Engineer: The target is the HTH cro/C1-type domain-containing protein: MVKPTRVTNSIRIIREGAGLTQAELAAQIGVTRQTLIAIEQGKYSPSLELAFQIARVFAVGLDDIFQYPADPSAKERS

The starting antibody Fv, with heavy (HC) and light (LC) chains each numbered sequentially, is: VH: EVQLQQSGPELVKPGASVKISCKASGYVSKKTVFNWVKQSHGKSLEWIGNIRLYSGSTSYNQKFKGKATLTVDKSSTTAYMELRSLTSEDSAVYYCTRSLEGFTGFRYWGQGTTLTVSS VL: DIVMTQSHKFMSTSVGDRVSITCKASQDISNYLAWYQQKPGQSPKLLIYSASDRYTGVPDRFTGSGSGTDFTFTISSVQAEDLAVYYCQQEYSEPYTFGGGTKLEIK

Co-folded model of the target and the binder:
Amino acid sequence: MVKPTRVTNSIRIIREGAGLTQAELAAQIGVTRQTLIAIEQGKYSPSLELAFQIARVFAVGLDDIFQYPADPSAKERS
Amino acid sequence: EVQLQQSGPELVKPGASVKISCKASGYVSKKTVFNWVKQSHGKSLEWIGNIRLYSGSTSYNQKFKGKATLTVDKSSTTAYMELRSLTSEDSAVYYCTRSLEGFTGFRYWGQGTTLTVSS
Amino acid sequence: DIVMTQSHKFMSTSVGDRVSITCKASQDISNYLAWYQQKPGQSPKLLIYSASDRYTGVPDRFTGSGSGTDFTFTISSVQAEDLAVYYCQQEYSEPYTFGGGTKLEIK
């Protein structure tokens, strides 16, 4: 069952920047292509283990891939 | 959006040298490999060599050793190919491409740089 | 050097037809074969990698098959925009080599 998440990610951007297909990345991290699609779309957050595996594929840090957006009330600052 | 932007066309005299640039924009993975490909006058494609973005390590087609020198600037994510001792046989379109270490396929291609060598 | 041979330099077909382009390697290259499309005035574009895997954004009508030395690229229902030269390429060993290309002409 997919849970909503505030975590956003740049997986599609980084994957496309590297030139990998969704099928290739899914195979590298041991998930189905459909599971990867759901993660890219932000349907749910991957486990911590899976998040590190994704980061390792691209040789980047977690902060390069995943974000936790600012508090929605932050529009008082703009 | 991934783009490879090559420097513009070159018209040069025999015996000269030319340096072609290829700038990658968007996210550029540390595992990026730049390949260079020659296409003579609507003919087939020839692999010249490649250079790994991060290490600067190169491999050359033996046919182009002494003709081509590949370098890269990591900070600007720009690859360079220098061609020396030019002859009319070097007249061609030259492409830079990107592949990824551990994976097949030249996945992104620049627009090409036309080199014309004439006296 | 591994020689890649595309036996047909030209092929003529009509919209809606099925067409197959062949490529033969001079030695076993496993599945380290790619297919590229080059439309008039454009750079080559990757269609198929690892002999049979479609790259991102490549329509289902484009398929690749084969392994070892004999490879086939198929367009199941040719469209007008498929006018191009098609190249195979091995990445089994350096120097990476391309086939001579097959120009697909559409009537």

Analyst: All structures and binding effects here come from computation rather than measurement.

Engineer: What does HC L100Y, in CDR-H3, do?

Analyst: Predicted binding is stronger, making this the best design so far. Leucine packs on target A18 and L20. Tyrosine keeps the A18 contact and hydrogen-bonds to the target's V57 backbone, so its reach and hydroxyl probably help. Meanwhile, HC Y27 gains target I13, and HC S29 loses target A18.

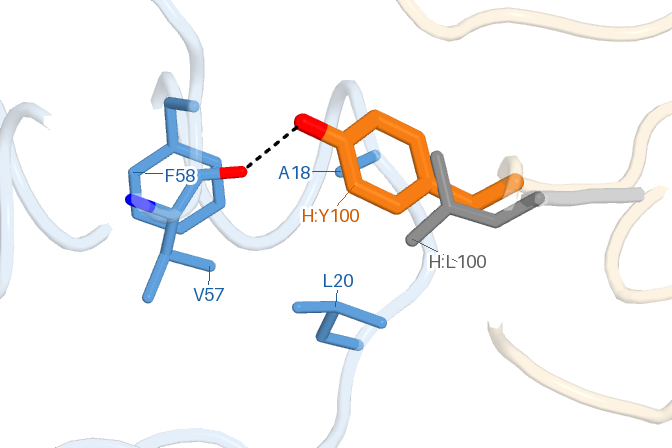
HC L100Y beside target A18, L20, V57 and F58, with the old side chain gray, the new orange and the target blue. In every panel, a dashed line is a polar contact in that particular model; the text goes by what most predictions agree on, which may be fewer bonds.

Engineer: What about HC R107M and Y108N with LC R54T?

Analyst: Predicted binding is much weaker, with no reliable placement on the target. In CDR-H3, R107 normally forms a salt bridge with target E24 and a hydrogen bond to the G19 backbone, while Y108 bonds to the target's E16 backbone. Methionine lacks the charge and asparagine the reach, which may matter more than changing LC R54, since it only grazes target T21.

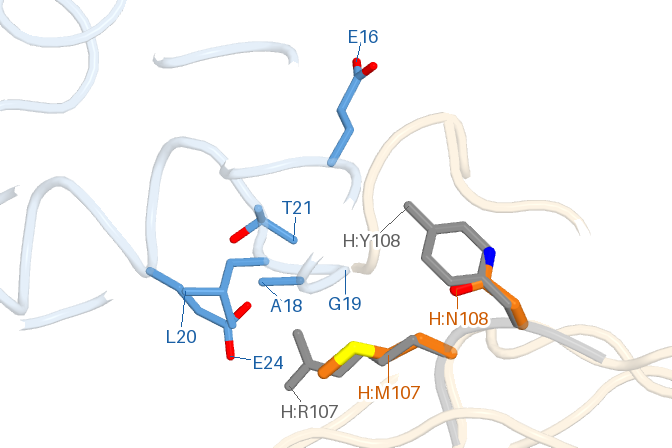
HC R107M and Y108N near target E16, G19 and E24.

Engineer: And HC Y100R, F103Y and R107Y, all in CDR-H3?

Analyst: They leave predicted binding far weaker and the complex uncertain. The variant alters Y100's backbone-bonding side chain, adds a hydroxyl where F103 meets target L20 and Q28, and removes the charge facing target E24. Any of these could be responsible.

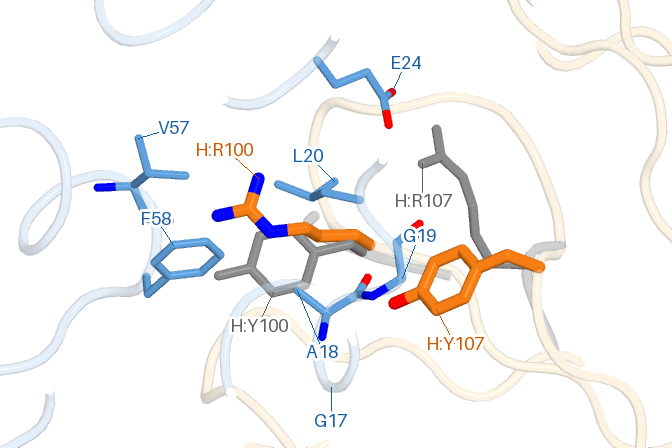
HC Y100R and R107Y near target A18, G19, E24 and V57.

Engineer: How does HC R107V fare with LC Y49F and T56I?

Analyst: Predicted binding weakens sharply, and no dependable arrangement emerges. Valine cannot reproduce arginine's salt bridge. Phenylalanine lacks the hydroxyl that framework residue LC Y49 offers target T21, which T56 in CDR-L2 only brushes. Losing R107 is a recurring suspect, but never a lone edit.

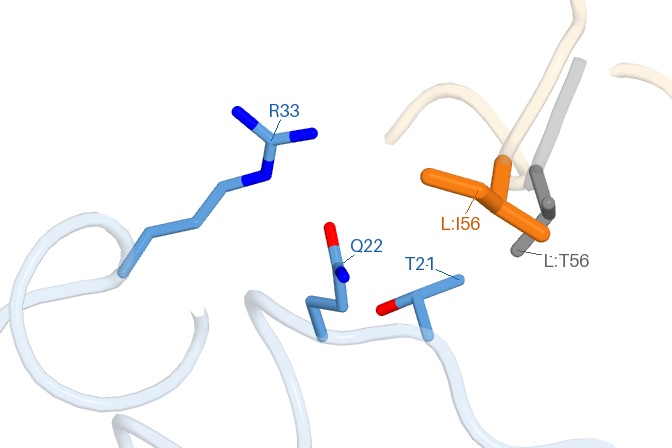
LC T56I near target T21, Q22 and R33.

Engineer: What happens with HC S99G in CDR-H3?

Analyst: It strengthens predicted binding and is carried forward. Serine has no steady target contact, glycine just grazes target A18, and HC K31 loses its bond to the target's V57 backbone. The contacts don't explain the gain; glycine may let the loop settle more comfortably.

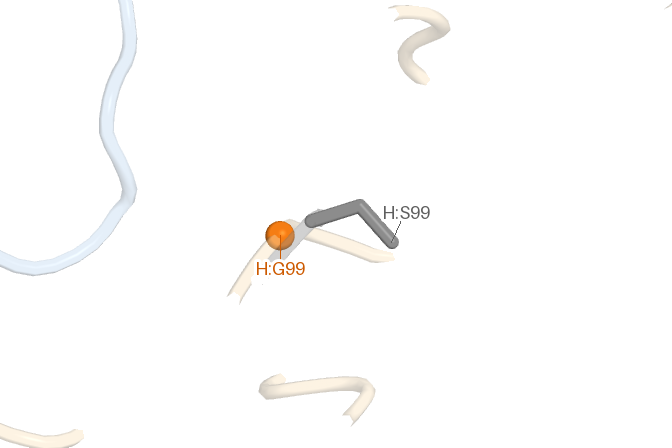
Close-up of HC S99G.

Engineer: And HC S29N in CDR-H1?

Analyst: Predicted binding is weaker, so serine stays. Unlike serine, asparagine hydrogen-bonds to the target's F58 backbone. But HC Y100 shifts its bond from target V57 to F58, and LC Y49 leaves target T21 and bonds to E24. The rearrangement may cost more than the added bond supplies.

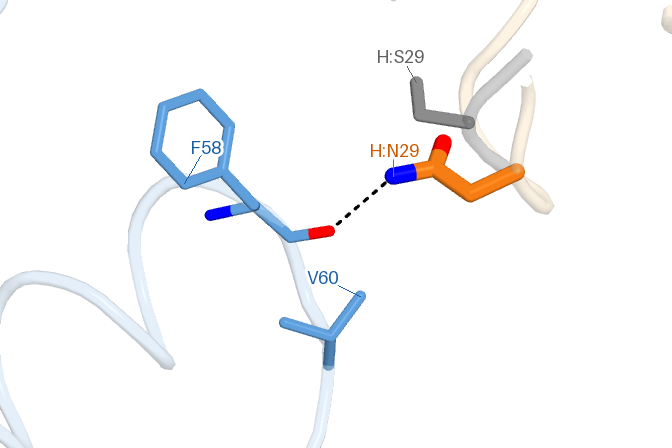
HC S29N near target F58 and V60.

Engineer: What does HC E101A do in CDR-H3?

Analyst: Predicted binding becomes far weaker, with no trustworthy docking. E101 has no steady target contact, so the contacts offer no explanation. It may support the loop's shape or charge balance.

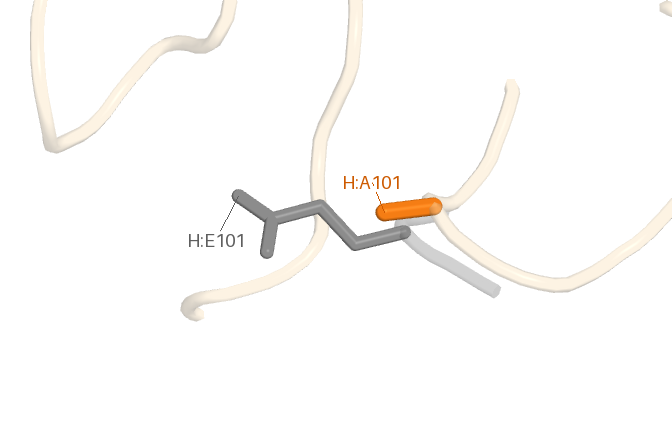
Close-up of HC E101A.

Engineer: What about HC R52K and S55D in CDR-H2, plus T104P in CDR-H3?

Analyst: Together they give stronger predicted binding, and all three join the best design so far. None steadily touches the target before or after, though LC Y49 moves its hydrogen bond from target T21 to E24. Proline might stiffen the loop, but no single edit can take credit.

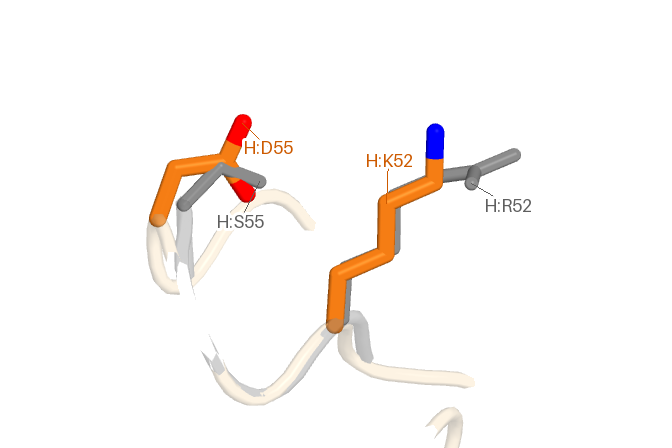
Close-up of HC R52K and S55D.

Engineer: How does HC Y100L with F103L come out?

Analyst: Much weaker in predicted binding, and without a settled position on the target. Y100 by now packs on target A18, L20 and F58 and bonds to the V57 backbone; F103 covers target L20, E24 and Q28. Leucines stay hydrophobic but probably cover too little, and their side chains cannot hydrogen-bond.

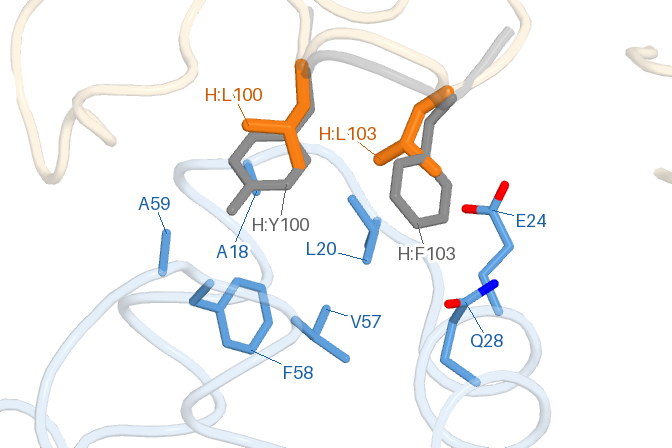
HC Y100L and F103L near target A18, L20, E24, Q28, V57 and F58.

Engineer: And HC Y54L, in CDR-H2, with LC Y49F?

Analyst: Predicted binding gets stronger, and both edits are kept. HC position 54 has no steady target contact either way. LC F49 gives up the hydrogen bond to target E24 but packs on both T21 and E24. The hydroxyl therefore looks dispensable here, though either edit could supply the gain.

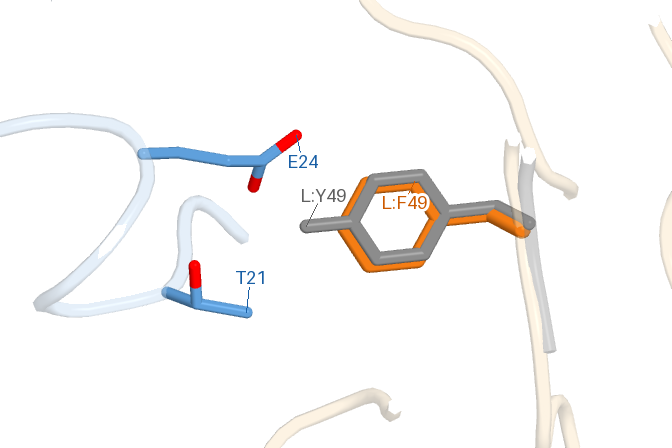
LC Y49F beside target T21 and E24.

Engineer: What follows from HC S29D, F103T and R107F?

Analyst: Far weaker predicted binding, with the placement unresolved. S29 only skims target F58. The likelier causes are losing F103's broad ring and putting an uncharged side chain opposite target E24, although these effects can't be separated.

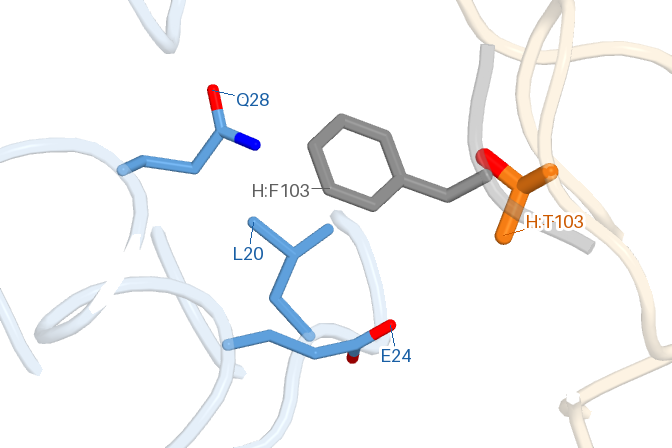
HC F103T near target L20, E24 and Q28.

Engineer: How about HC F103S with LC F49L and Y55W?

Analyst: The set makes predicted binding much weaker and yields no convincing complex. It replaces three rings that pack around target G19, L20, T21 and E24. Serine and leucine offer less surface, while tryptophan in CDR-L2 may fit poorly where Y55 bonds to the target's G19 backbone.

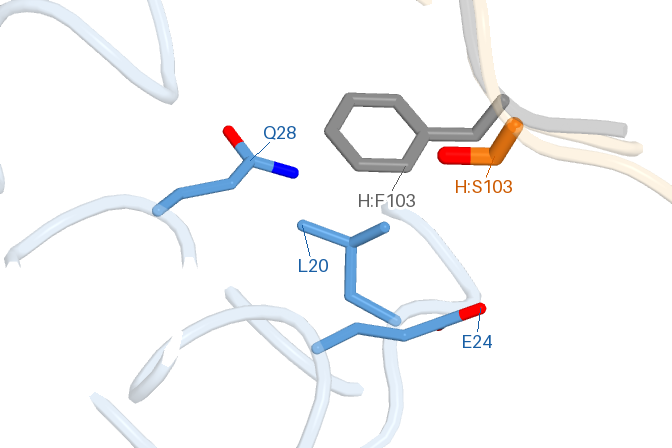
HC F103S near target L20, E24 and Q28.

Engineer: And HC F103L with Y108T?

Analyst: Predicted binding is far weaker, and the binder's position is unclear. Leucine trims the surface facing target L20, E24 and Q28. Threonine is probably too short to match Y108's packing on target G19 and bond to the E16 backbone.

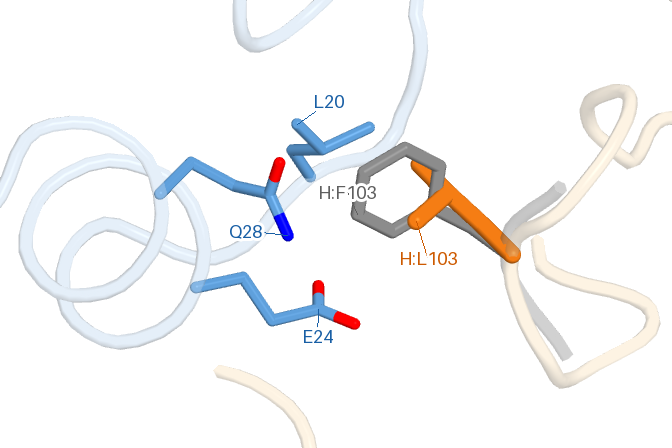
HC F103L near target L20, E24 and Q28.

Engineer: What does HC F103T do alone?

Analyst: It weakens predicted binding. Threonine still packs on target L20 but loses E24 and Q28, suggesting that the ring matters for spanning onto that helix. The decline is milder than when S29D and R107F accompany it, so at least one of those likely adds harm.

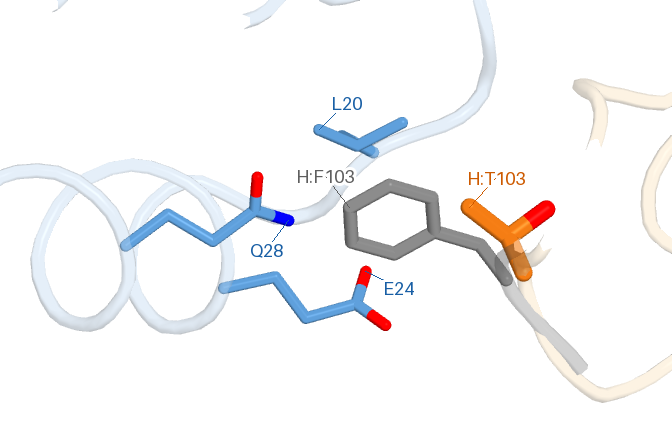
HC F103T beside target L20, E24 and Q28.

Engineer: And LC Y55S?

Analyst: Predicted binding turns much weaker. Tyrosine packs on target G19 and T21 and bonds to the G19 backbone, whereas serine merely grazes T21. A hydroxyl apparently needs the ring to carry it within reach.

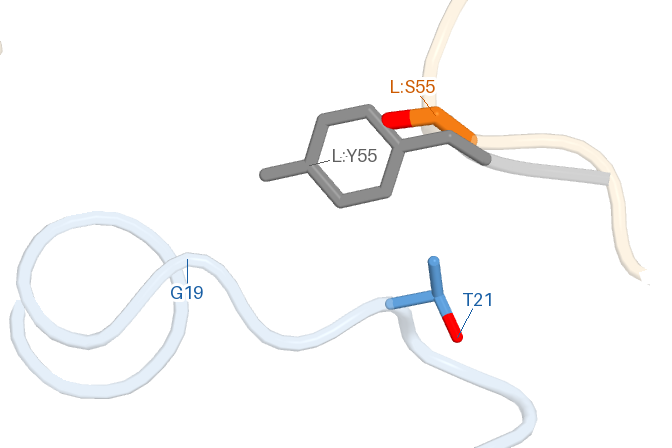
LC Y55S near target G19 and T21.

Engineer: What about LC Y55I?

Analyst: The result is far weaker predicted binding, with no reliable fit. Isoleucine has neither a flat face to lay against target G19 nor a side-chain hydrogen-bonding group, so hydrophobic bulk alone seems insufficient.

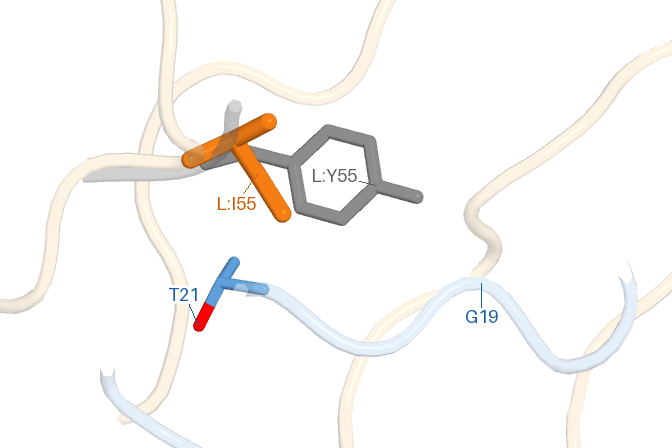
LC Y55I near target G19 and T21.

Engineer: And HC Y100L with LC Y55H?

Analyst: Predicted binding is much weaker. Leucine retains target A18 and L20 but loses F58 and the V57 backbone bond. Histidine preserves the bond to target G19 but loses the packing on G19 and T21. Each does only part of a tyrosine's job, and both may contribute.

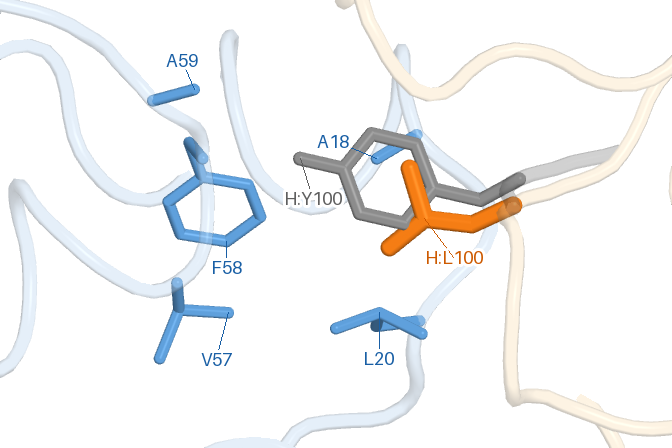
HC Y100L near target A18, L20, V57 and F58.

Engineer: Which design is best overall?

Analyst: The one carrying HC R52K, Y54L, S55D, S99G, L100Y and T104P with LC Y49F. Its predicted binding is far stronger than the start's, and its interface is confidently modelled: VH: EVQLQQSGPELVKPGASVKISCKASGYVSKKTVFNWVKQSHGKSLEWIGNIKLLDGSTSYNQKFKGKATLTVDKSSTTAYMELRSLTSEDSAVYYCTRGYEGFPGFRYWGQGTTLTVSS VL: DIVMTQSHKFMSTSVGDRVSITCKASQDISNYLAWYQQKPGQSPKLLIFSASDRYTGVPDRFTGSGSGTDFTFTISSVQAEDLAVYYCQQEYSEPYTFGGGTKLEIK

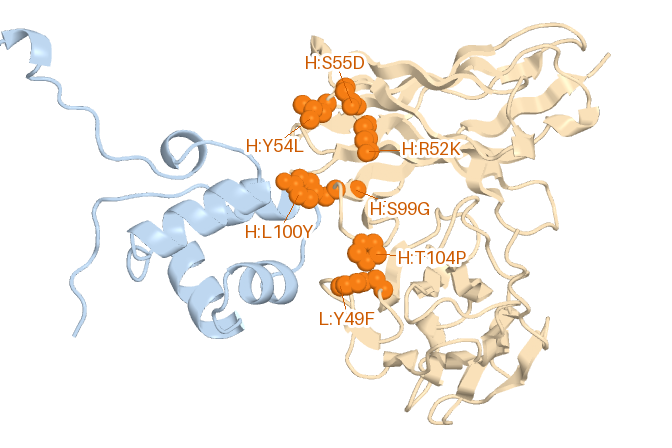
The final complex, with the target pale blue, the binder pale orange and changed side chains as orange spheres.

Engineer: What does this target want from a binder?

Analyst: The predictions favor aromatic packing and backbone hydrogen bonds around target E16 to T21, where G19's lack of a side chain allows a close approach. They favor tyrosine at HC 100, reaching the target's V57 backbone, and at LC 55, against target G19. Phenylalanine suits HC 103, spanning target L20, E24 and Q28, and suffices at LC 49.

HC R107's charge opposite target E24 and HC Y108's bond to target E16 look worth keeping, though both are changed only in combinations. HC R98's bond to the target's G17 backbone persists but is untested. Despite little or no contact, the predictions also favor glycine at HC 99 and glutamate at HC 101. They argue against shrinking the rings at HC 100, HC 103 and LC 55, or adding a hydrogen bond, as HC S29N does, that disturbs existing contacts.